The starting design is a 65-residue helical minibinder, set against large ribosomal subunit protein uL10 from Nitratiruptor sp.

Target sequence: MTRSQKEEVVQYLTEEFKNAAAIVDCDYKGMSVSELESLRRIAKEKGLKVRVVKNTLAMIALRNNGVEDFQLKDTNVLIWGDDLVELAKTVTDFAKEHKENFQIKQGYFEGEVADASKIEAYSKLPSKEELLGMLLSVWTAPIRNLLYVWNAPKQNFVTVLENIRQQKES

Starting sequence: SEEEEQEEELFRLIKESLELLRRRAPKEEIRRQKEALEEFVEKYPENLELVDMAFVAIEALSDKL

Backbone model:
């Protein structure tokens, strides 16, 4: 690569890392073209970015963003994005499917270096989509329960039903 | 070296791809360029750094088809 080409790569990574919620560093030693293509396809579907880049260029881009405690050594593929939970889930799942050729080394999450076990812990948090699904489910349940209690026969529920009825009729 | 020659070939392909995208070239030209990048990957599968760069260009061209 020429000096000009290296500067363009550093500029690109600097801007990308500025906007990233987290970055994961993985070992790709022994990975095939087909496995790299699969990783890139999965990442694209999840809104994540993947790059195999020289460590010196990536570390310059990290330093440009004030990140100095995240050191890259040996072979690395970098994966990053806007959703740290989705990122953690995606790399953890891919590492399970490709144990011999793809291993999580570390990450940069919430302004700190994270090891593989901490990244796995992030992967167990509910995603944005899962949280929205849980909220919608909760909103529909209370109305149904209220209607059921209101129409129930008068037995041990009389005190509760009387309070509700008074509140509406008073 | 062979690695430098492969790198030069790839950067030529990337430059051609960027030019096609800039001038909004016909889909037939974009398809041919995508095929040239795919042939590069098949020819030199050992250097994943170059393969990764080729996939970035392939994806950008594919978005215009």
């Amino acid at each position: 690569m020429t000096r000009s080409q290296k500067e363009e790569v550093v500029q690109y990574l600097t801007e990308e890392f500025k906007n990233a919620a987290a970055i994961v560093d993985c070992d790709y030693k022994g990975m095939s073209v087909s496995e790299l293509e699969s990783l890139r396809r999965i990442a694209k579907e999840k809104g994540l970015k993947v790059r195999v880049v020289k460590n010196t260029l990536a570390m310059i881009a990290l330093r440009n963003n004030g990140v100095e405690d995240f050191q890259l050594k040996d072979t690395n593929v970098l994966i990053w994005g806007d959703d740290l939970v989705e990122l953690a889930k995606t790399v953890t799942d891919f590492a399970k499917e490709h144990k011999e050729n793809f291993q999580i080394k570390q990450g940069y999450f919430e302004g700190e270096v994270a090891d593989a076990s901490k990244i796995e812990a992030y992967s167990k948090l509910p995603s944005k989509e899962e949280l929205l699904g849980m909220l919608l489910s909760v909103w529909t349940a209370p109305i149904r329960n209220l209607l059921y209690v209101w129409n129930a026969p008068k037995q041990n529920f009389v005190t509760v039903l009387e309070n509700i009825r008074q509140q509406k009729e008073s | 070296s062979e690695e430098e020659e492969q790198e030069e070939e790839l950067f030529r392909l990337i430059k051609e791809s960027l030019e096609l995208l800039r001038r909004r070239a016909p889909k037939e030209e974009i398809r041919r360029q995508k095929e040239a990048l795919e042939e590069f990957v098949e020819k030199y599968p050992e250097n994943l750094e170059l393969v990764d760069m080729a996939f970035v260009a392939i994806e950008a061209l594919s978005d215009k088809l």

All structures and effects on binding here are computed, not measured, and may be mistaken.

Helix 3 makes most of the contact. Its L48, V51 and F55, with V41 of helix 2, cover a largely hydrophobic patch around target V33. Its E49, D52, E59 and D63 face the target's basic R40, K44, R51 and K54. On helix 1, E7 and F11 meet the target's N-terminus. Each mutant is made from the running best and compared with it.

The first mutation is F55M, at a helix 3 ring that lies against target V33, E37 and R40. The mutant ranks far worse, and no reliable pose emerges. A flexible methionine may be a poor substitute for a broad, rigid ring.

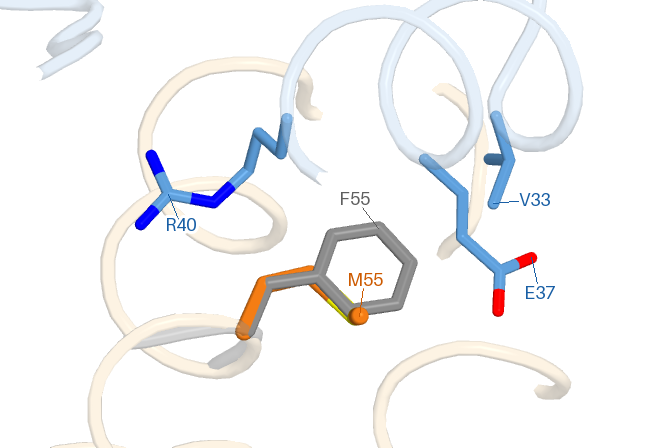
F55M laid onto the earlier design's pose by target V33, E37 and R40, with the old side chain gray, the new one orange and target residues blue. Throughout, dashed lines are the polar contacts of just the one model drawn; only those that persist from model to model count as bonds in the text.

V56A shortens a helix 3 side chain that only grazes target R40 and R51. This is predicted to boost binding, and the mutant becomes the running best. A56 just brushes R40. Alanine favors helices more than β-branched valine does, and its size may let the helix settle more comfortably.

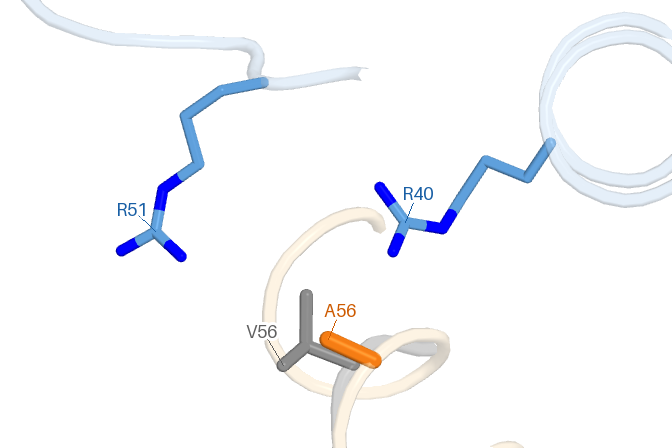
V56A with target R40 and R51.

Next, K15R is paired with F55M. K15, on helix 1, has no lasting contact with the target, while F55 now rests on target V33, L36, E37 and R40. The pair ranks worse. R15 finds no partner and M55 keeps the ring's neighbors, so the contacts do not show which mutation is responsible.

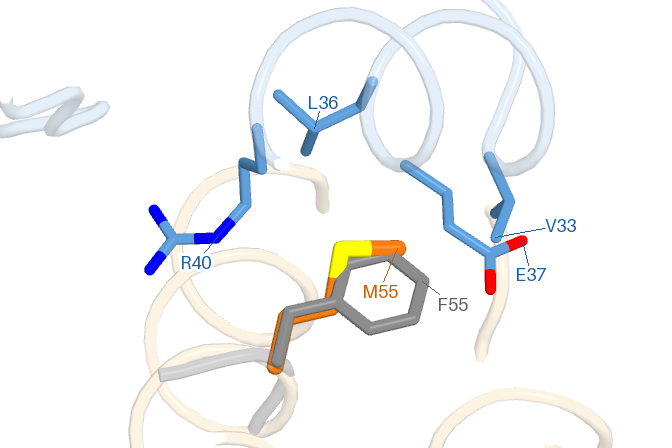
F55M with target V33, L36, E37 and R40.

P45G and F55M together replace a loop proline that skims target V33 and the ring beside that same valine. Predicted binding is greatly diminished. Both new residues touch what the old ones did; added flexibility at both sites is a possible cause.

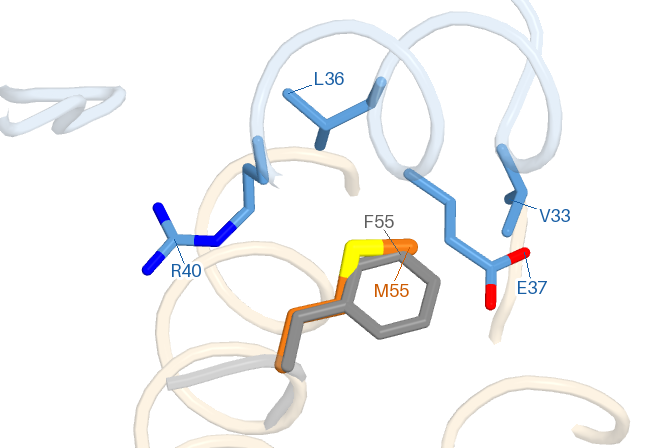
F55M amid target V33, L36, E37 and R40.

P45G alone tests the loop proline and its faint contact with target V33. It ranks worse. G45 is just as marginal at the interface, so proline probably matters by stiffening the loop that leads into helix 3.

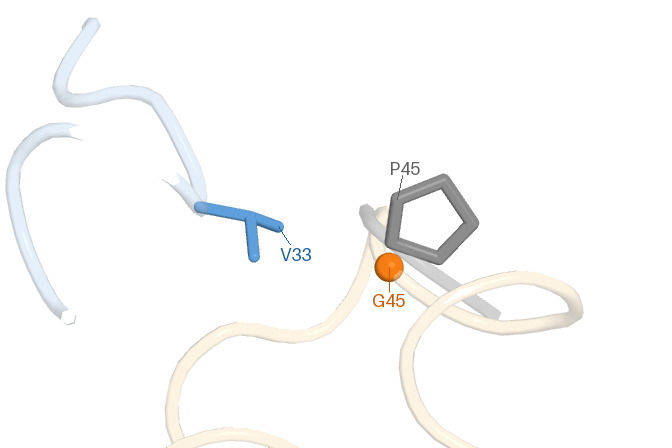
P45G near target V33.

F55M alone, now on the V56A background, swaps out the ring covering target V33, L36, E37 and R40. The change is predicted to diminish binding. M55 reaches the same residues, which suggests that the quality of packing matters: a flat ring may cover the nonpolar side chains and the stems of E37 and R40 more fully.

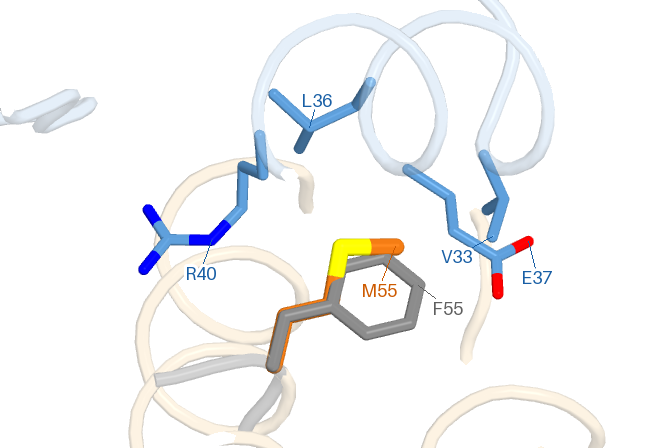
F55M against target V33, L36, E37 and R40.

D52F alters a helix 3 aspartate that forms a salt bridge with target R40, lies against target R51 and V52, and hydrogen bonds to the backbone of that valine. The mutant ranks far worse and cannot be placed with confidence. Phenylalanine can make neither polar interaction, and its bulk probably crowds the site.

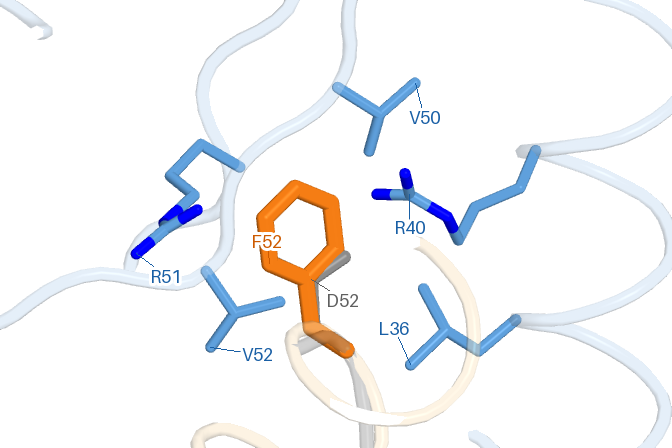
D52F laid onto the earlier design's pose, with target L36, R40, V50, R51 and V52.

D52V puts a smaller hydrophobic residue at the same position, between target R40 and the V52 backbone. It too is predicted to diminish binding sharply, and the pose is again uncertain. Since valine is near aspartate in size, the missing carboxylate is a likelier cause than bulk alone.

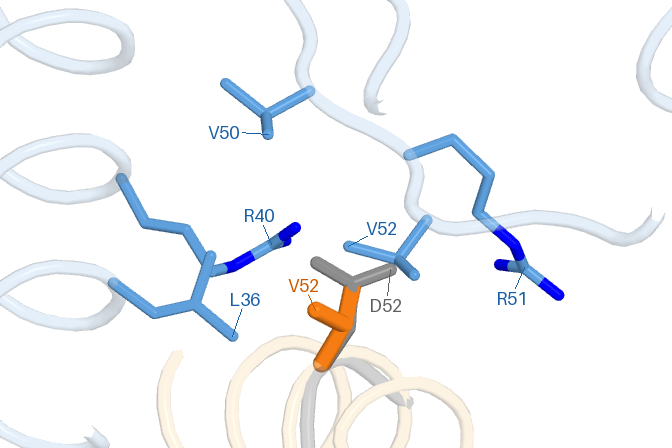
D52V overlaid on the earlier design's pose, with target L36, R40, V50, R51 and V52.

D63E lengthens the acid near the end of helix 3 that pairs with target K44. The result ranks worse. E63 keeps the salt bridge, and binder V41 comes into contact with target V33, so no lost contact explains the drop. The longer side chain may cost more to hold in place.

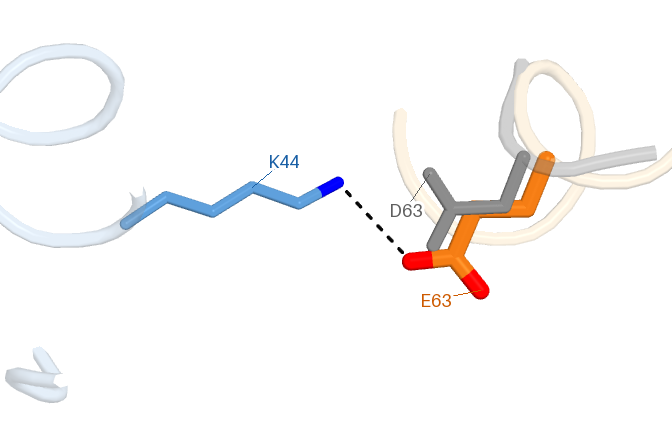
D63E with target K44.

K15R and L18R change two helix 1 residues, neither in steady contact with the target. Together they are predicted to boost binding greatly, and both are carried into the new running best. R15 still has no partner, but R18 forms a salt bridge with target E8. That bridge is the likeliest source of the gain, as arginine has the reach and charge that leucine lacks, though neither mutation is tested alone.

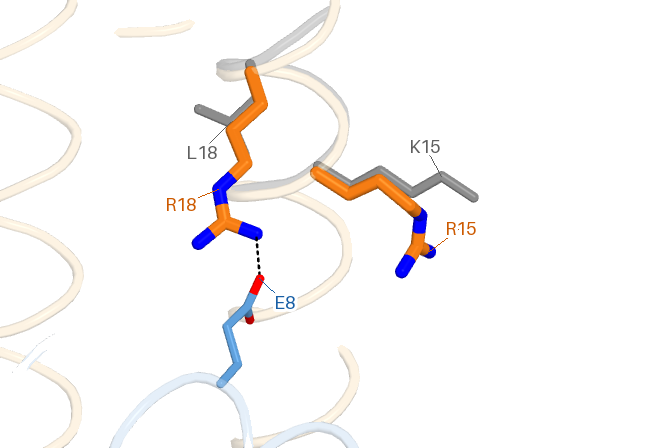
L18R and K15R with target E8.

E7G removes the helix 1 side chain that hydrogen bonds to the backbone of target M1. This mutant ranks worse. G7 makes no lasting contact, and glycine may also loosen the helix.

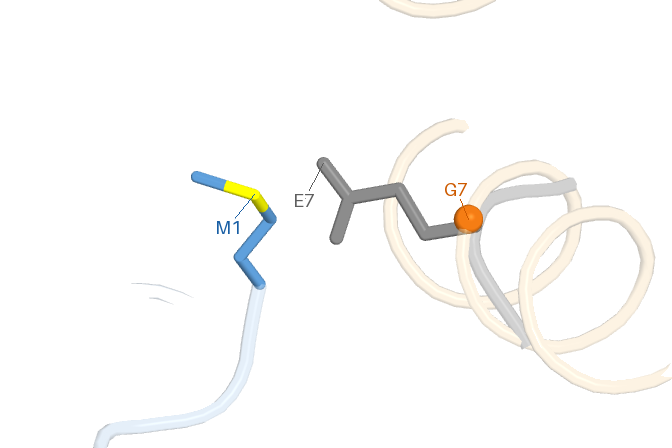
E7G with target M1.

Q6R puts a positive charge on helix 1, where the glutamine has no regular target partner. Predicted binding is about unchanged, and the running best stays. R6 also finds no partner, so extra charge seems to offer little here.

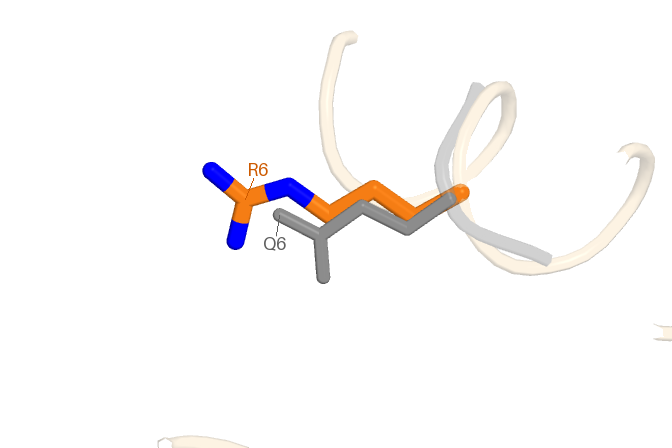
Q6R, with no target residue close enough to be drawn.

P45G is now combined with E49Y. The proline skims target V33, while E49, on helix 3, touches target V52 and forms a salt bridge with target K54. The mutant ranks about level and is not kept. G45 stays at the fringe. Y49 gives up the bridge but spreads over target M1, V52, V53 and K54, and binder E8 gains a hydrogen bond to target Q5. The added packing may offset the lost bridge and the glycine, but tyrosine is not tested separately.

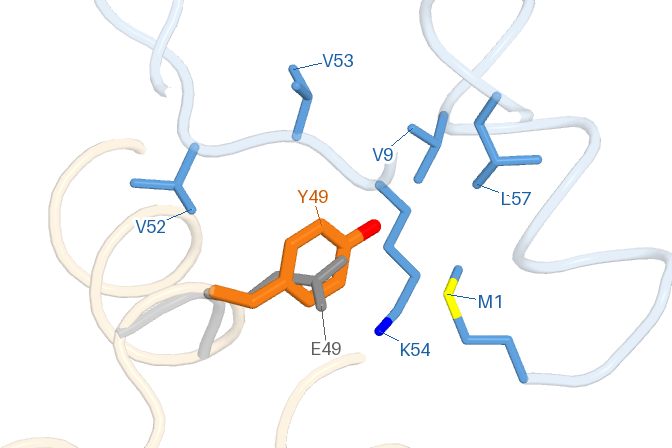
E49Y with target M1, V9, V52, V53, K54 and L57.

E7D shortens the acid that bonds to the backbone of target M1. It makes no clear difference to predicted binding, and E7 is retained. D7 preserves the hydrogen bond and also rests against M1. Set beside the glycine result, this suggests that the bond matters more than side-chain length.

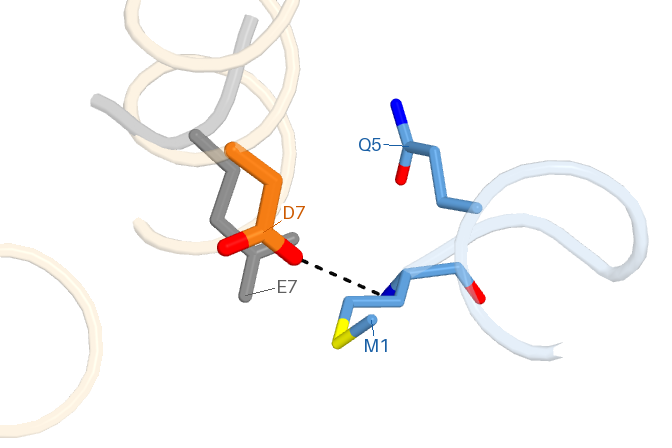
E7D with target M1 and Q5.

V51Y enlarges a helix 3 residue that sits on target V33. The mutant ranks far worse, with no dependable binding pose. Tyrosine is probably too large for a space that valine fills snugly.

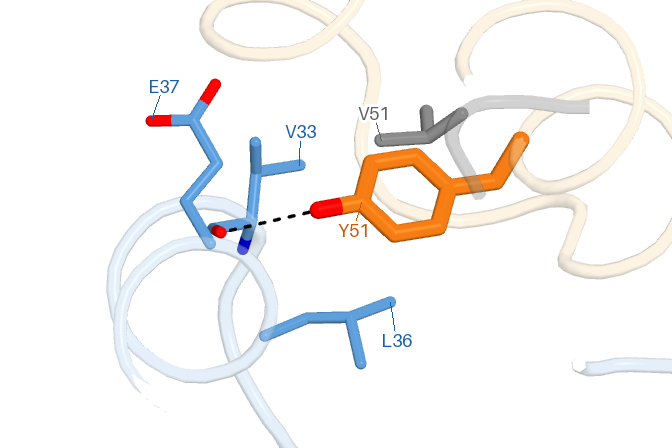
V51Y with target V33, L36 and E37.

M53F and A56K come together on helix 3, where M53 leans on target R51 and A56 brushes target R40. The combination is predicted to diminish binding greatly. Yet contacts spread: F53 touches target M1, V9 and R51, and K56 reaches target Y12. Added bulk, or a positive charge close to the target's arginines, could be the cost, but the two mutations cannot be separated.

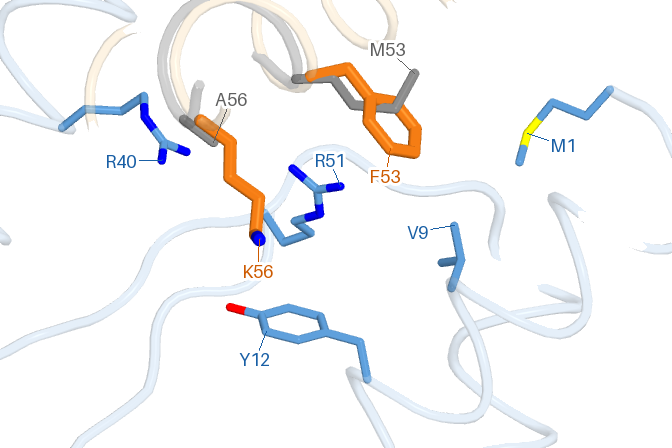
M53F and A56K with target M1, V9, Y12, R40 and R51.

D52E keeps the charge but lengthens the side chain that engages target R40, R51 and the V52 backbone. It ranks far worse. E52 retains those interactions and adds a salt bridge to target R51, while binder E59 now touches target K44, so the contacts do not account for the loss. Taken with the phenylalanine and valine mutants, the site appears to need both aspartate's charge and its short reach.

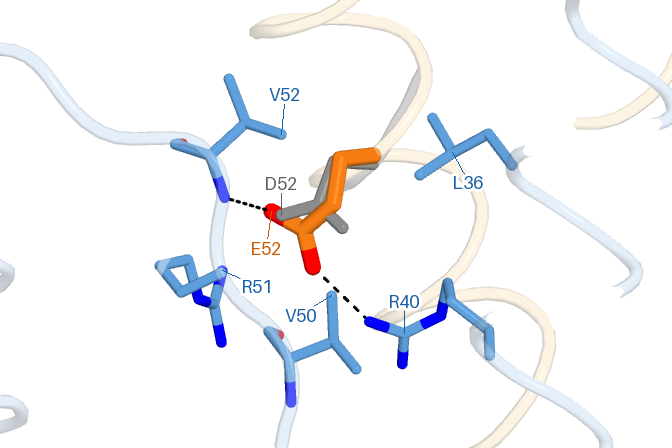
D52E with target L36, R40, V50, R51 and V52.

E49N and F55M change the acid paired with target K54 and the ring over target V33, L36, E37 and R40. A large fall in binding is predicted. N49 still touches target V52 but loses the salt bridge, and M55 keeps the ring's neighbors. F55M already ranks worse alone, and the missing bridge may add to that.

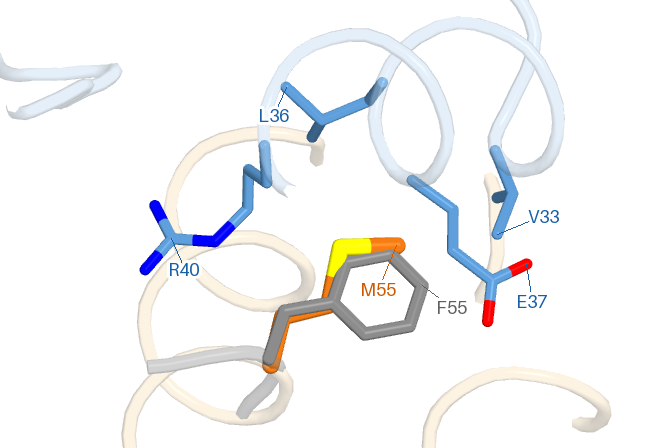
F55M beside target V33, L36, E37 and R40.

A56V restores the starting valine where alanine lightly touches target R40. The reversal ranks worse. V56 now lies against target R51, without any apparent benefit. This agrees with the earlier gain from V56A and points to a preference for a small, helix-friendly residue.

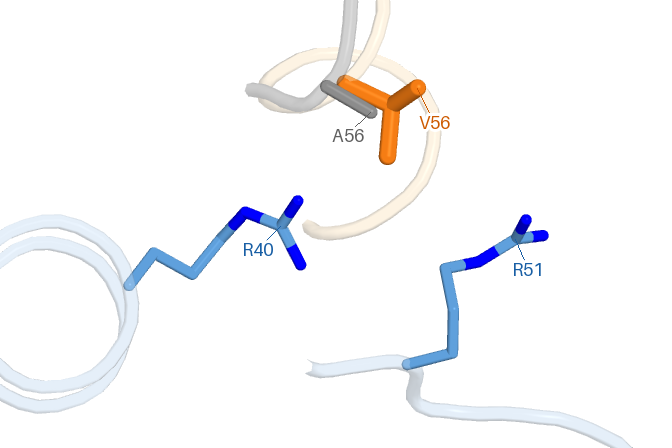
A56V with target R40 and R51.

The best design overall carries K15R, L18R and V56A. It ranks far better than the start, and its interface is predicted with confidence.

Final sequence: SEEEEQEEELFRLIRESRELLRRRAPKEEIRRQKEALEEFVEKYPENLELVDMAFAAIEALSDKL

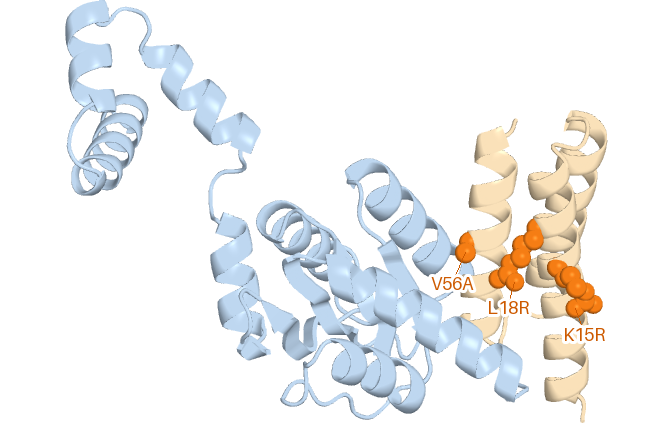
The final complex, with the target pale blue, the binder pale orange and side chains that differ from the start as orange spheres.

For this target, the predictions favor a helix that combines fitted hydrophobic packing with well-placed acids. Binder L48, never varied, covers target Y28, M31, V33 and L36. Beside it, position 51 does better with compact valine than with tyrosine, and position 55 with phenylalanine than with methionine. Aspartate is strongly preferred at binder position 52, where it meets target R40 and the V52 backbone. Binder E49, E59 and D63 pair with target K54, R40 and K44 respectively, although tyrosine may be a workable alternative at 49.

On the binder's helix 1, the predictions favor either acid at position 7 for the backbone of target M1, and arginine at 18, introduced with R15, to reach target E8. They also favor alanine at binder position 56 and proline at 45. The changes to avoid are glycine at 7 or 45, longer acids at 52 or 63, hydrophobic residues at 52, and the bulky F53 and K56 pairing, even where such changes add contacts.